The target was a DUF86 domain-containing protein, with the sequence: MLLSNIELLNHILDEVSFVLNAVKGKEKDFVINDPVLSRAIIRSLEIIGEASAKVDPDFKLEHPEVEWRKMSNTRNRLIHDYFGVDYDIVWDIIISKLPDLEQAVKSIVSEK

The starting nanobody, numbered sequentially along its chain, was: EVQLVESGGGLVQAGGSLRLSCVASGITISGNNLAWYRQPPGNERDWVATIKGSILYYADSVKGRFTVSRDNAKNTLYLQMNSLEPEDTATYYCWDITARIWGQGTLVTVSS

Here is the predicted structure of the unmutated complex.
Amino acid sequence: MLLSNIELLNHILDEVSFVLNAVKGKEKDFVINDPVLSRAIIRSLEIIGEASAKVDPDFKLEHPEVEWRKMSNTRNRLIHDYFGVDYDIVWDIIISKLPDLEQAVKSIVSEK
Amino acid sequence: EVQLVESGGGLVQAGGSLRLSCVASGITISGNNLAWYRQPPGNERDWVATIKGSILYYADSVKGRFTVSRDNAKNTLYLQMNSLEPEDTATYYCWDITARIWGQGTLVTVSS
Repeated sequence: MLLSNIELLNHILDEVSFVLNAVKGKEKDFVINDPVLSRAIIRSLEIIGEASAKVDPDFKLEHPEVEWRKMSNTRNRLIHDYFGVDYDIVWDIIISKLPDLEQAVKSIVSEK
Repeated sequence: EVQLVESGGGLVQAGGSLRLSCVASGITISGNNLAWYRQPPGNERDWVATIKGSILYYADSVKGRFTVSRDNAKNTLYLQMNSLEPEDTATYYCWDITARIWGQGTLVTVSS
């Protein structure tokens, strides 16, 4: 079953909002060392990347303010060969990228 | 015939300013989503800025230095470029996202 571009964006927004709320008021070391929270965040980042990859190319051209390529490449950015997940990259995505992504996606889904 | 024509490019020293214009003919740009892109020599076309209604978006590399605006009475999109750096050297293109029309480009060269 194919999802529409807006349905995919709503899924992205749900995951972004989950991660931002889950880390609010918490320090990096707490987040990356909590085995439940860290796994939930990693899964949410993967869902964001998977949904981003499914958005139509023409729709991506309509919304260049979204970093579609970086989101689609999330799994490659997170994984090192010998150590699994790179939590410095995870934290950078959360702090530096997700707030801007949330704002851009909210604006798109509220357009008439 | 529908056209977007950029102008205002040229040679400028680092730290200088330029204002690019993109004049539309055969189409009215009021109400349309519009963007600027640039293509550095030997590289792919990169997104610079987008105007959607009253919302303005900027690539991280130009935030605080570049301002996008439009004048609906003149059917013209502008890019004000301040504090220019050599890495801003590129051919600059306007893109009417709504109408799916590219301009022909104007060359900006920033010398050190």

All structures and effects described here came from computation, and none was measured in an experiment.

The first variant combined Ile97→Leu and Arg100→Lys in the binder's CDR3. Ile97 had rested against the target's Glu62 and Pro64, while Arg100 had formed salt bridges with the target's Asp58 and Glu62. The pair was predicted to bind about as tightly as the starting design, which remained the current lead. Leucine kept the contacts of isoleucine, whereas lysine reached only Glu62. Elsewhere, the binder's Tyr37 and Tyr57 met the target's Pro64 and Ala104, respectively, and its Glu44 lost a salt bridge to the target's Arg69. These small gains and losses may have cancelled.

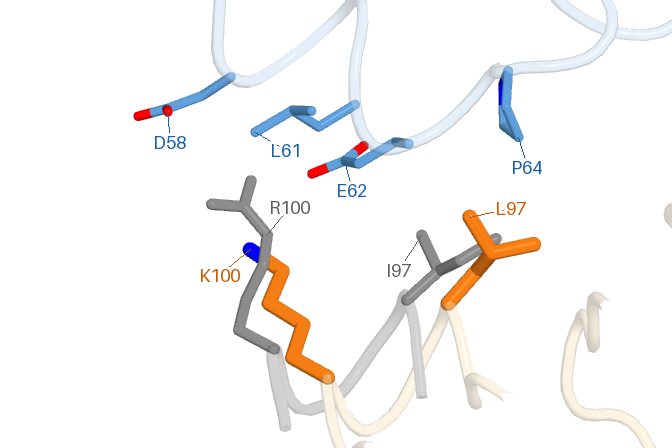
Ile97→Leu and Arg100→Lys beside the target's Asp58, Leu61, Glu62 and Pro64, with old side chains in gray, new ones in orange and target residues in blue. These views use one predicted model apiece and draw its polar contacts as dashes; the description keeps to bonds found in a majority of the models.

Tyr57→His was then paired with Arg100→Phe. The binder's Tyr57, in CDR2, had lain against the target's Glu65, and Arg100 had engaged Asp58 and Glu62. This variant was expected to be a much weaker binder, and it could not be placed reliably on the target. Histidine offers a smaller ring than tyrosine and phenylalanine cannot pair with a carboxylate, so either mutation could have contributed.

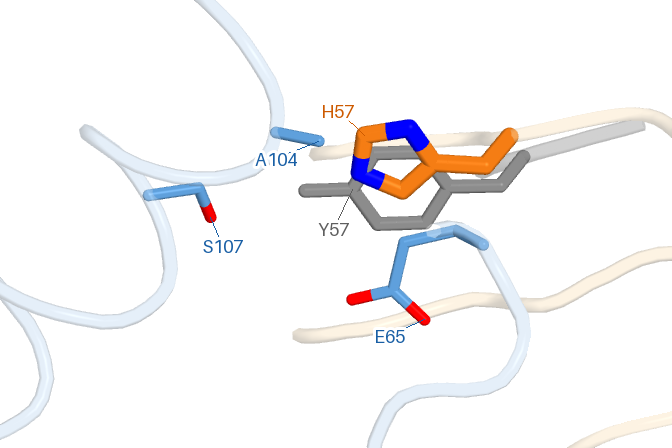
Tyr57→His near the target's Glu65, Ala104 and Ser107.

Lys52→Val altered a CDR2 residue that had hydrogen-bonded to the target's His63 and the backbone of Glu62, and had formed a salt bridge with Glu65. Predicted binding became far weaker, with no dependable model of the complex. Valine is short and nonpolar and can make none of those bonds, which suggested that the starting design relied on a positively charged hydrogen-bond donor reaching this stretch of the target.

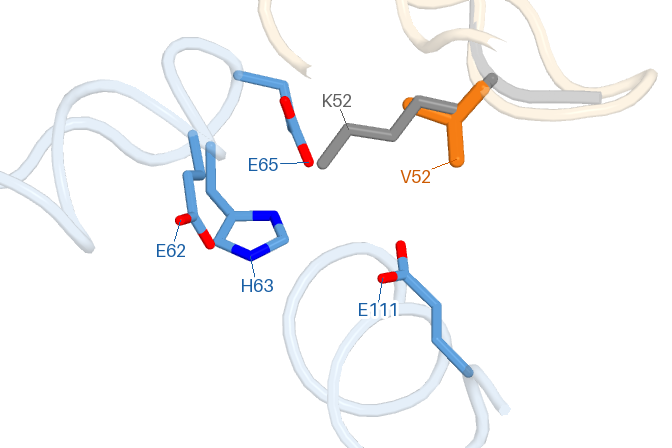
Lys52→Val, laid onto the earlier design's pose, with the target's Glu62, His63, Glu65 and Glu111.

The next variant joined Ile97→Phe to Arg100→Lys, again replacing the binder residues that touched Glu62 and Pro64 and paired with Asp58 and Glu62. It was predicted to bind neither more tightly nor more weakly than the current lead. Phenylalanine lay against the same target residues as isoleucine, and lysine retained only the bridge to Glu62. As before, the binder's Tyr57 gained contact with Ala104 and its Glu44 parted from Arg69. Position 97 apparently had room for a benzene ring but drew no evident benefit from it.

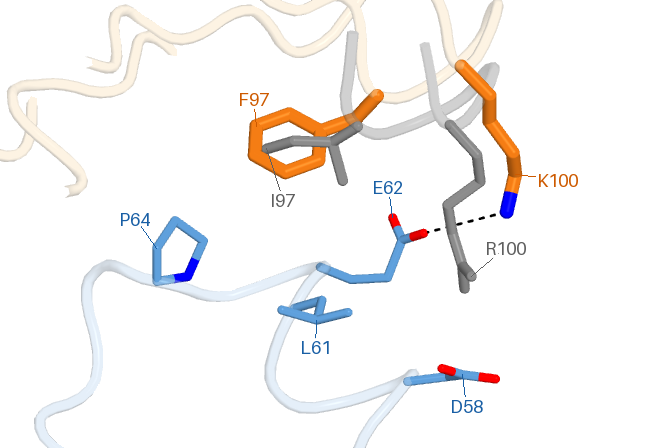
Ile97→Phe and Arg100→Lys with the target's Asp58, Leu61, Glu62 and Pro64.

Tyr57→Leu and Ile97→Leu together changed the binder side chains that had leaned on Glu65 and on Glu62 and Pro64, respectively. A much weaker binder was expected, and its position on the target was uncertain. Because Leu97 had been tolerated earlier, the loss of tyrosine was the likelier cause, although it was not tested alone. Leucine may have been a poor substitute for a broad, flat ring.

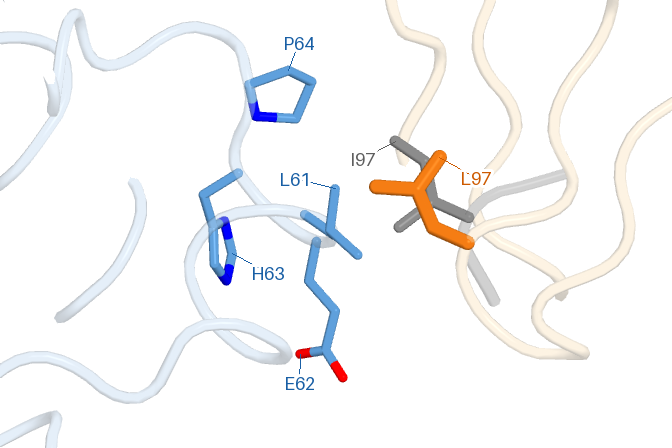
Ile97→Leu beside the target's Leu61, Glu62, His63 and Pro64.

Arg100→His, made on its own, replaced the binder's partner for Asp58 and Glu62. Predicted binding was essentially unchanged, and the current lead was retained. Histidine only grazed Glu62 and formed no salt bridge. The charge pairs of Arg100 therefore seemed to contribute little, as is common when surrounding water competes for both partners. This also made Tyr57→His the more suspect member of the earlier pair.

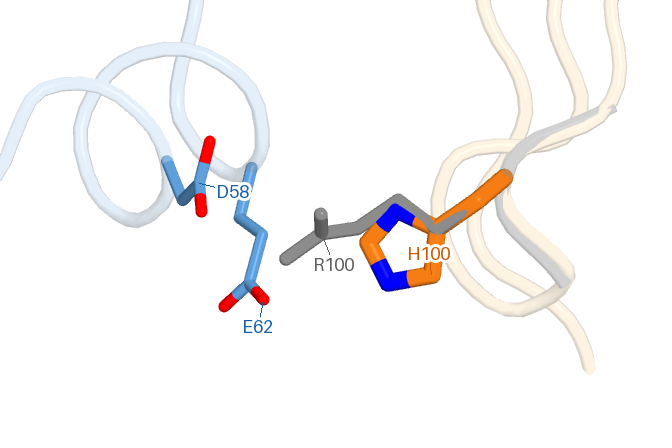
Arg100→His opposite the target's Asp58 and Glu62.

Trp95→Phe and Ile97→Trp shifted aromatic bulk along CDR3. The binder's Trp95 had only brushed the target's Leu61, while Ile97 had sat against Glu62 and Pro64. The variant was predicted to bind far more weakly and yielded no trustworthy arrangement on the target. Tryptophan may have been too large for a site that accepted phenylalanine, but an effect of the mutation at position 95 could not be excluded.

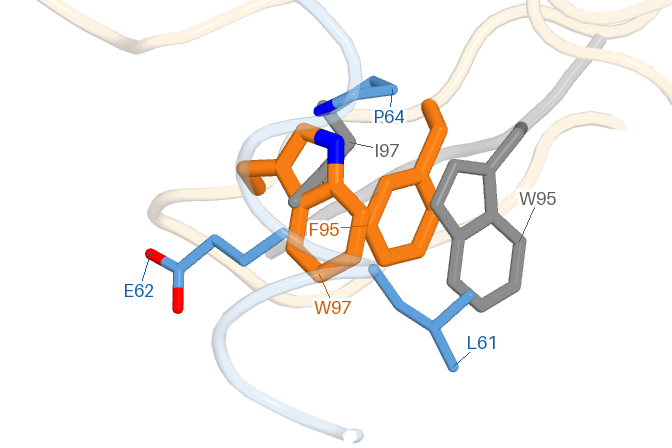
Trp95→Phe and Ile97→Trp near the target's Leu61, Glu62 and Pro64.

Ile97→Asn placed a polar amide where the binder's isoleucine had met Glu62 and Pro64. This single mutation was expected to make a much weaker binder, and no convincing complex emerged. Since leucine and phenylalanine had both been accommodated, the position probably needed a nonpolar surface to cover the proline ring and the hydrocarbon portion of the glutamate.

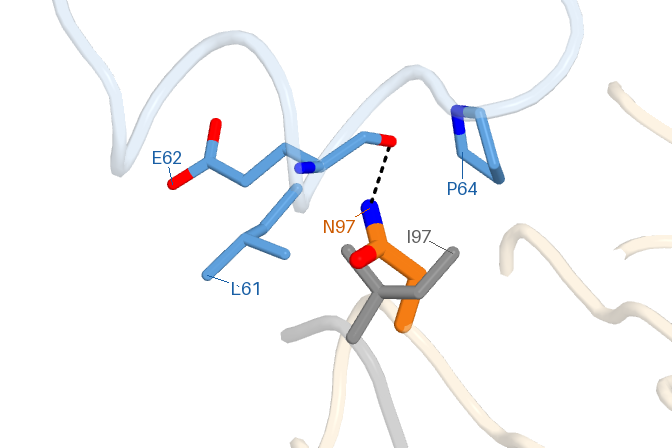
Ile97→Asn with the target's Leu61, Glu62 and Pro64.

Thr50→Ile was combined with Arg100→Lys. The binder's Thr50, in CDR2, had made only glancing contact with Pro64 and Glu65, and Arg100 had bridged to Asp58 and Glu62. The combination was predicted to bind more weakly, with its placement unresolved. Lys100 had appeared in variants that matched the current lead, so suspicion fell on Ile50, which may have brought nonpolar bulk close to the charge of Glu65 without offering it a partner.

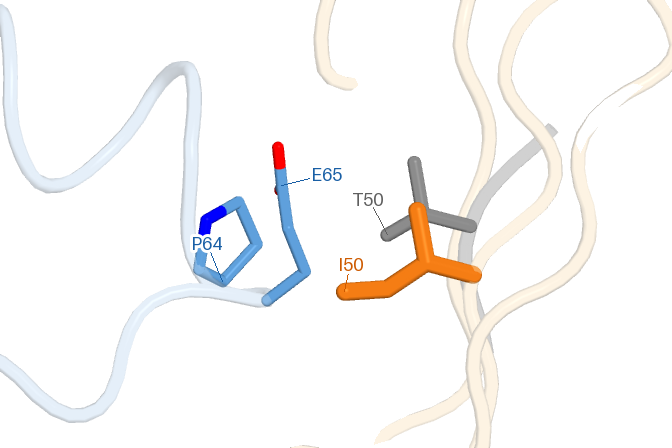
Thr50→Ile next to the target's Pro64 and Glu65.

Another variant carried Tyr57→Lys and Arg100→Met, exchanging the ring that lay on Glu65 and the charge that faced Asp58 and Glu62. It was expected to be a far weaker binder and had no well-defined position on the target. A lysine near a glutamate might seem favorable, yet every variant lacking Tyr57 had fared badly. The ring may have mattered more than charge there, though each replacement had been accompanied by a second mutation.

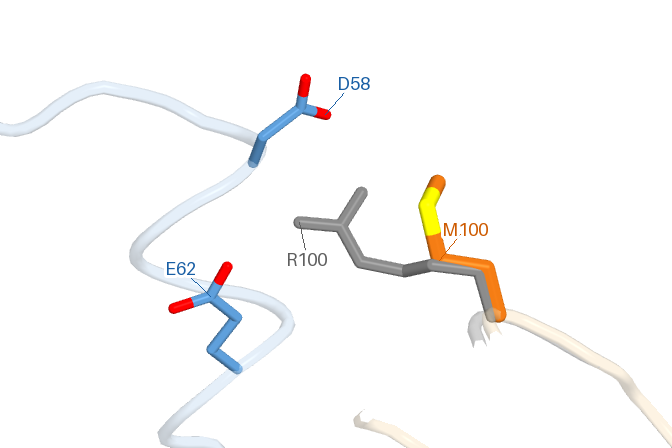
Arg100→Met, laid onto the earlier design's pose, with the target's Asp58 and Glu62.

Thr50→Arg and Trp95→Val changed binder residues that had scarcely reached the target, the former near Pro64 and Glu65 and the latter near Leu61. This variant was predicted to bind more tightly and became the current lead, carrying both mutations forward. The binder shifted on the target. Arg50 hydrogen-bonded to His63 and the backbone of Glu62, lay along Pro64, and formed salt bridges with Glu65 and Glu111, while Val95 made no persistent contact. The binder's Lys52 gave up its hydrogen bonds to Glu62 and His63 and settled against Glu111, and its Glu44 lost the bridge to Arg69. Its Asn33 and Tyr57 gained hydrogen bonds to the backbones of Glu62 and Ser107, respectively.

Arginine plausibly suited this acidic site because its long chain could cover the proline while its guanidinium group donated hydrogen bonds in several directions. Removing the bulky tryptophan may also have permitted the shift, so neither mutation could be credited alone.

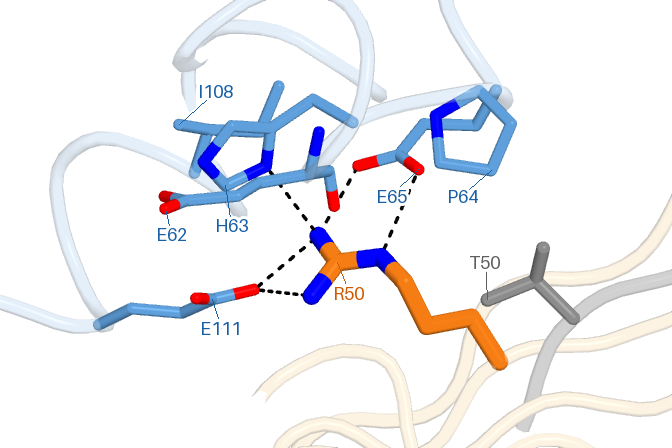
Thr50→Arg among the target's Glu62, His63, Pro64, Glu65, Ile108 and Glu111.

In this new background, Arg50→Thr was paired with Ile55→Lys. Arg50 had engaged the target from Glu62 to Glu65 as well as at Glu111, and the binder's Ile55, also in CDR2, had rested on Glu111. Much weaker binding was predicted, and the variant could not be positioned with confidence. Threonine was presumably too short to maintain the arginine's network, although the loss of nonpolar contact at position 55 may have added to the effect.

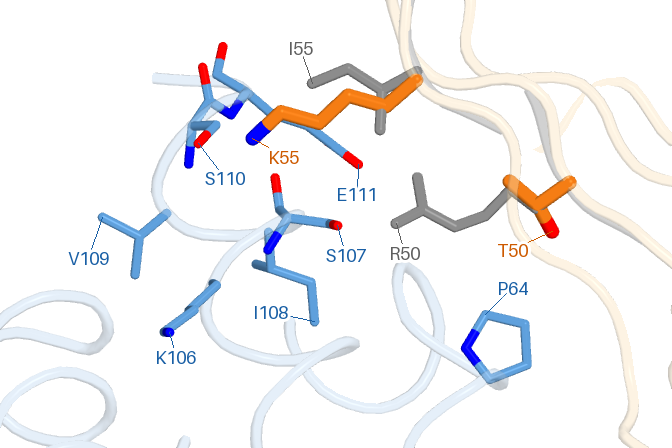
Arg50→Thr and Ile55→Lys, laid onto the earlier design's pose, with the target's Pro64 and the stretch from Lys106 to Glu111.

Ile55→Phe alone enlarged the binder side chain that lay against Glu111. The result was expected to be a stronger binder, and it took over as the current lead. Phenylalanine covered Ser110 as well as Glu111, at the end of a target helix, and this broader contact probably explained the gain. The binder's Lys52 meanwhile left Glu111 and came close to the like-charged Lys112 of the target, a potential repulsion that the design appeared to tolerate.

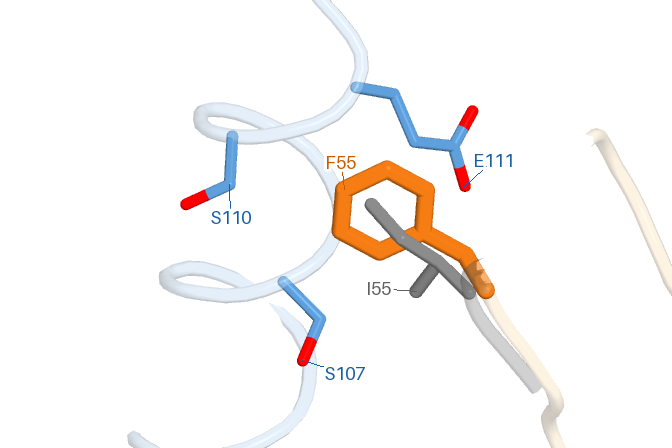
Ile55→Phe beside the target's Ser107, Ser110 and Glu111.

Asn33→Lys replaced the binder's CDR1 residue that hydrogen-bonded to the backbone of Glu62. The variant was predicted to bind far more weakly than the current lead, and no reliable complex was obtained. Despite the acidic surroundings, added positive charge did not help. A backbone hydrogen bond demands a particular distance and angle, which the compact amide probably met better than a long, flexible lysine.

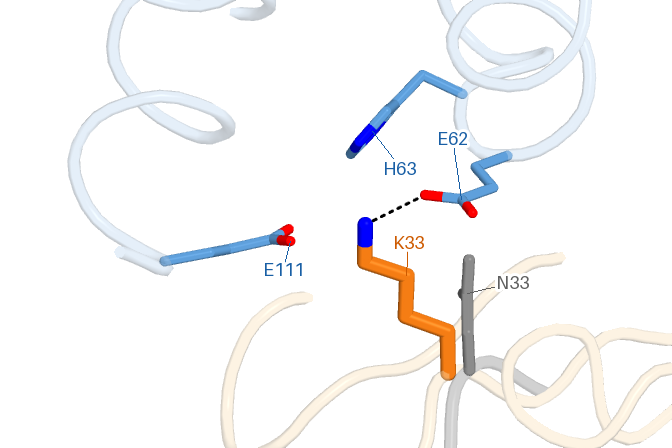
Asn33→Lys near the target's Glu62, His63 and Glu111.

Asn33→Arg and Phe55→Lys together replaced the amide bonded to Glu62 and the ring covering Ser110 and Glu111. The expectation was for a much weaker binder, whose placement again remained uncertain. The outcome agreed with the earlier difficulty of a long basic residue at position 33 and of a variant containing Lys55, but the separate contributions could not be distinguished.

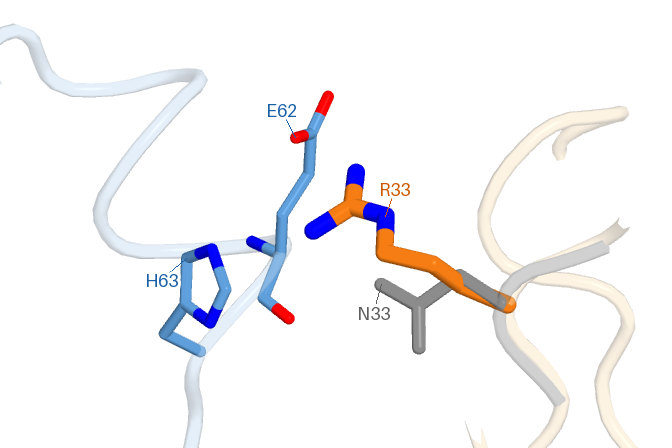
Asn33→Arg, laid onto the earlier design's pose, with the target's Glu62 and His63.

Lys52→Arg was combined with Ile97→Leu. In the current lead, the binder's Lys52 sat near the target's Lys112, and Ile97 touched Glu62. The variant was predicted to bind about equally well, so neither mutation was kept. Arg52 made contact with Glu111 but remained close to Lys112, and leucine reproduced the contact with Glu62. Both substitutions preserved the chemistry of their positions, which probably explained the lack of change.

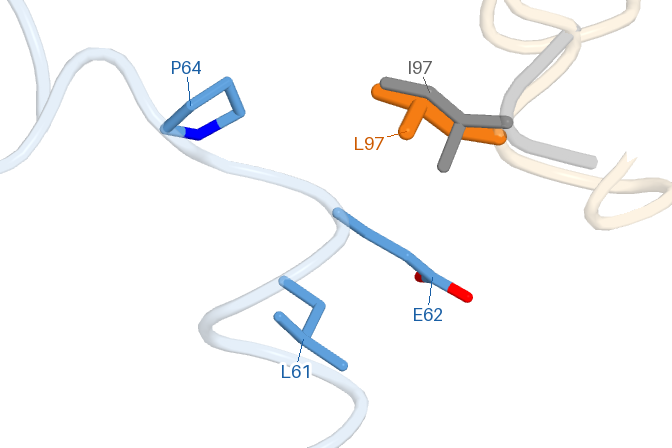
Ile97→Leu with the target's Leu61, Glu62 and Pro64.

The best design overall carried Thr50→Arg, Ile55→Phe and Trp95→Val. It was predicted to bind much more tightly than the starting nanobody, although its modelled interface was only moderately certain. Its sequence was: EVQLVESGGGLVQAGGSLRLSCVASGITISGNNLAWYRQPPGNERDWVARIKGSFLYYADSVKGRFTVSRDNAKNTLYLQMNSLEPEDTATYYCVDITARIWGQGTLVTVSS

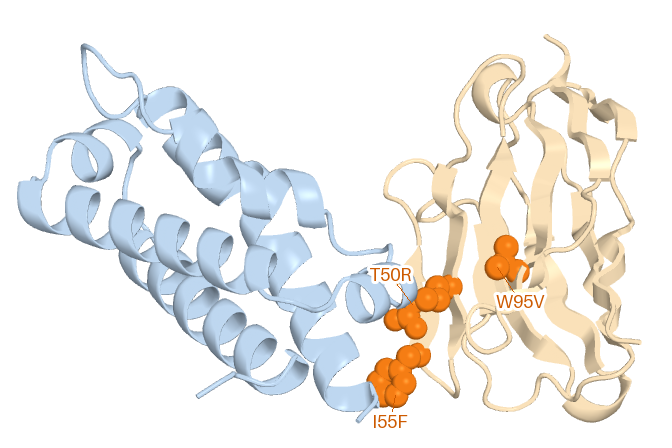
The whole final complex, with the target in pale blue, the binder in pale orange and the side chains that differ from the start as orange spheres.

The predictions favored a binder spanning the target's Glu62 to Glu65 segment and the helix end from Ser107 to Glu111. At the center they favored arginine at binder position 50, introduced together with valine at 95, where it could reach both backbone and carboxylates. Before that shift, Lys52 had supplied similar bonds and could not be replaced by valine. Around this center, the preferred binder residues were a compact hydrogen-bonding asparagine at 33, phenylalanine at 55 over Ser110 and Glu111, and tyrosine at 57, which lay against Glu65 and hydrogen-bonded to Glu111 and the backbone of Ser107. The framework's Trp47, never varied, covered Pro64 and Glu65. Position 97 called for a nonpolar side chain of moderate size, whereas position 100 accepted lysine or histidine in the starting background.

The predictions argued against asparagine at binder position 97 and lysine at 33. Less directly, because other mutations accompanied them, they disfavored replacing Tyr57 or introducing Ile50, Arg33, Lys55 or Trp97. Although this face of the target was acidic, they favored positive charge only where it fitted, supported by nonpolar and aromatic contact.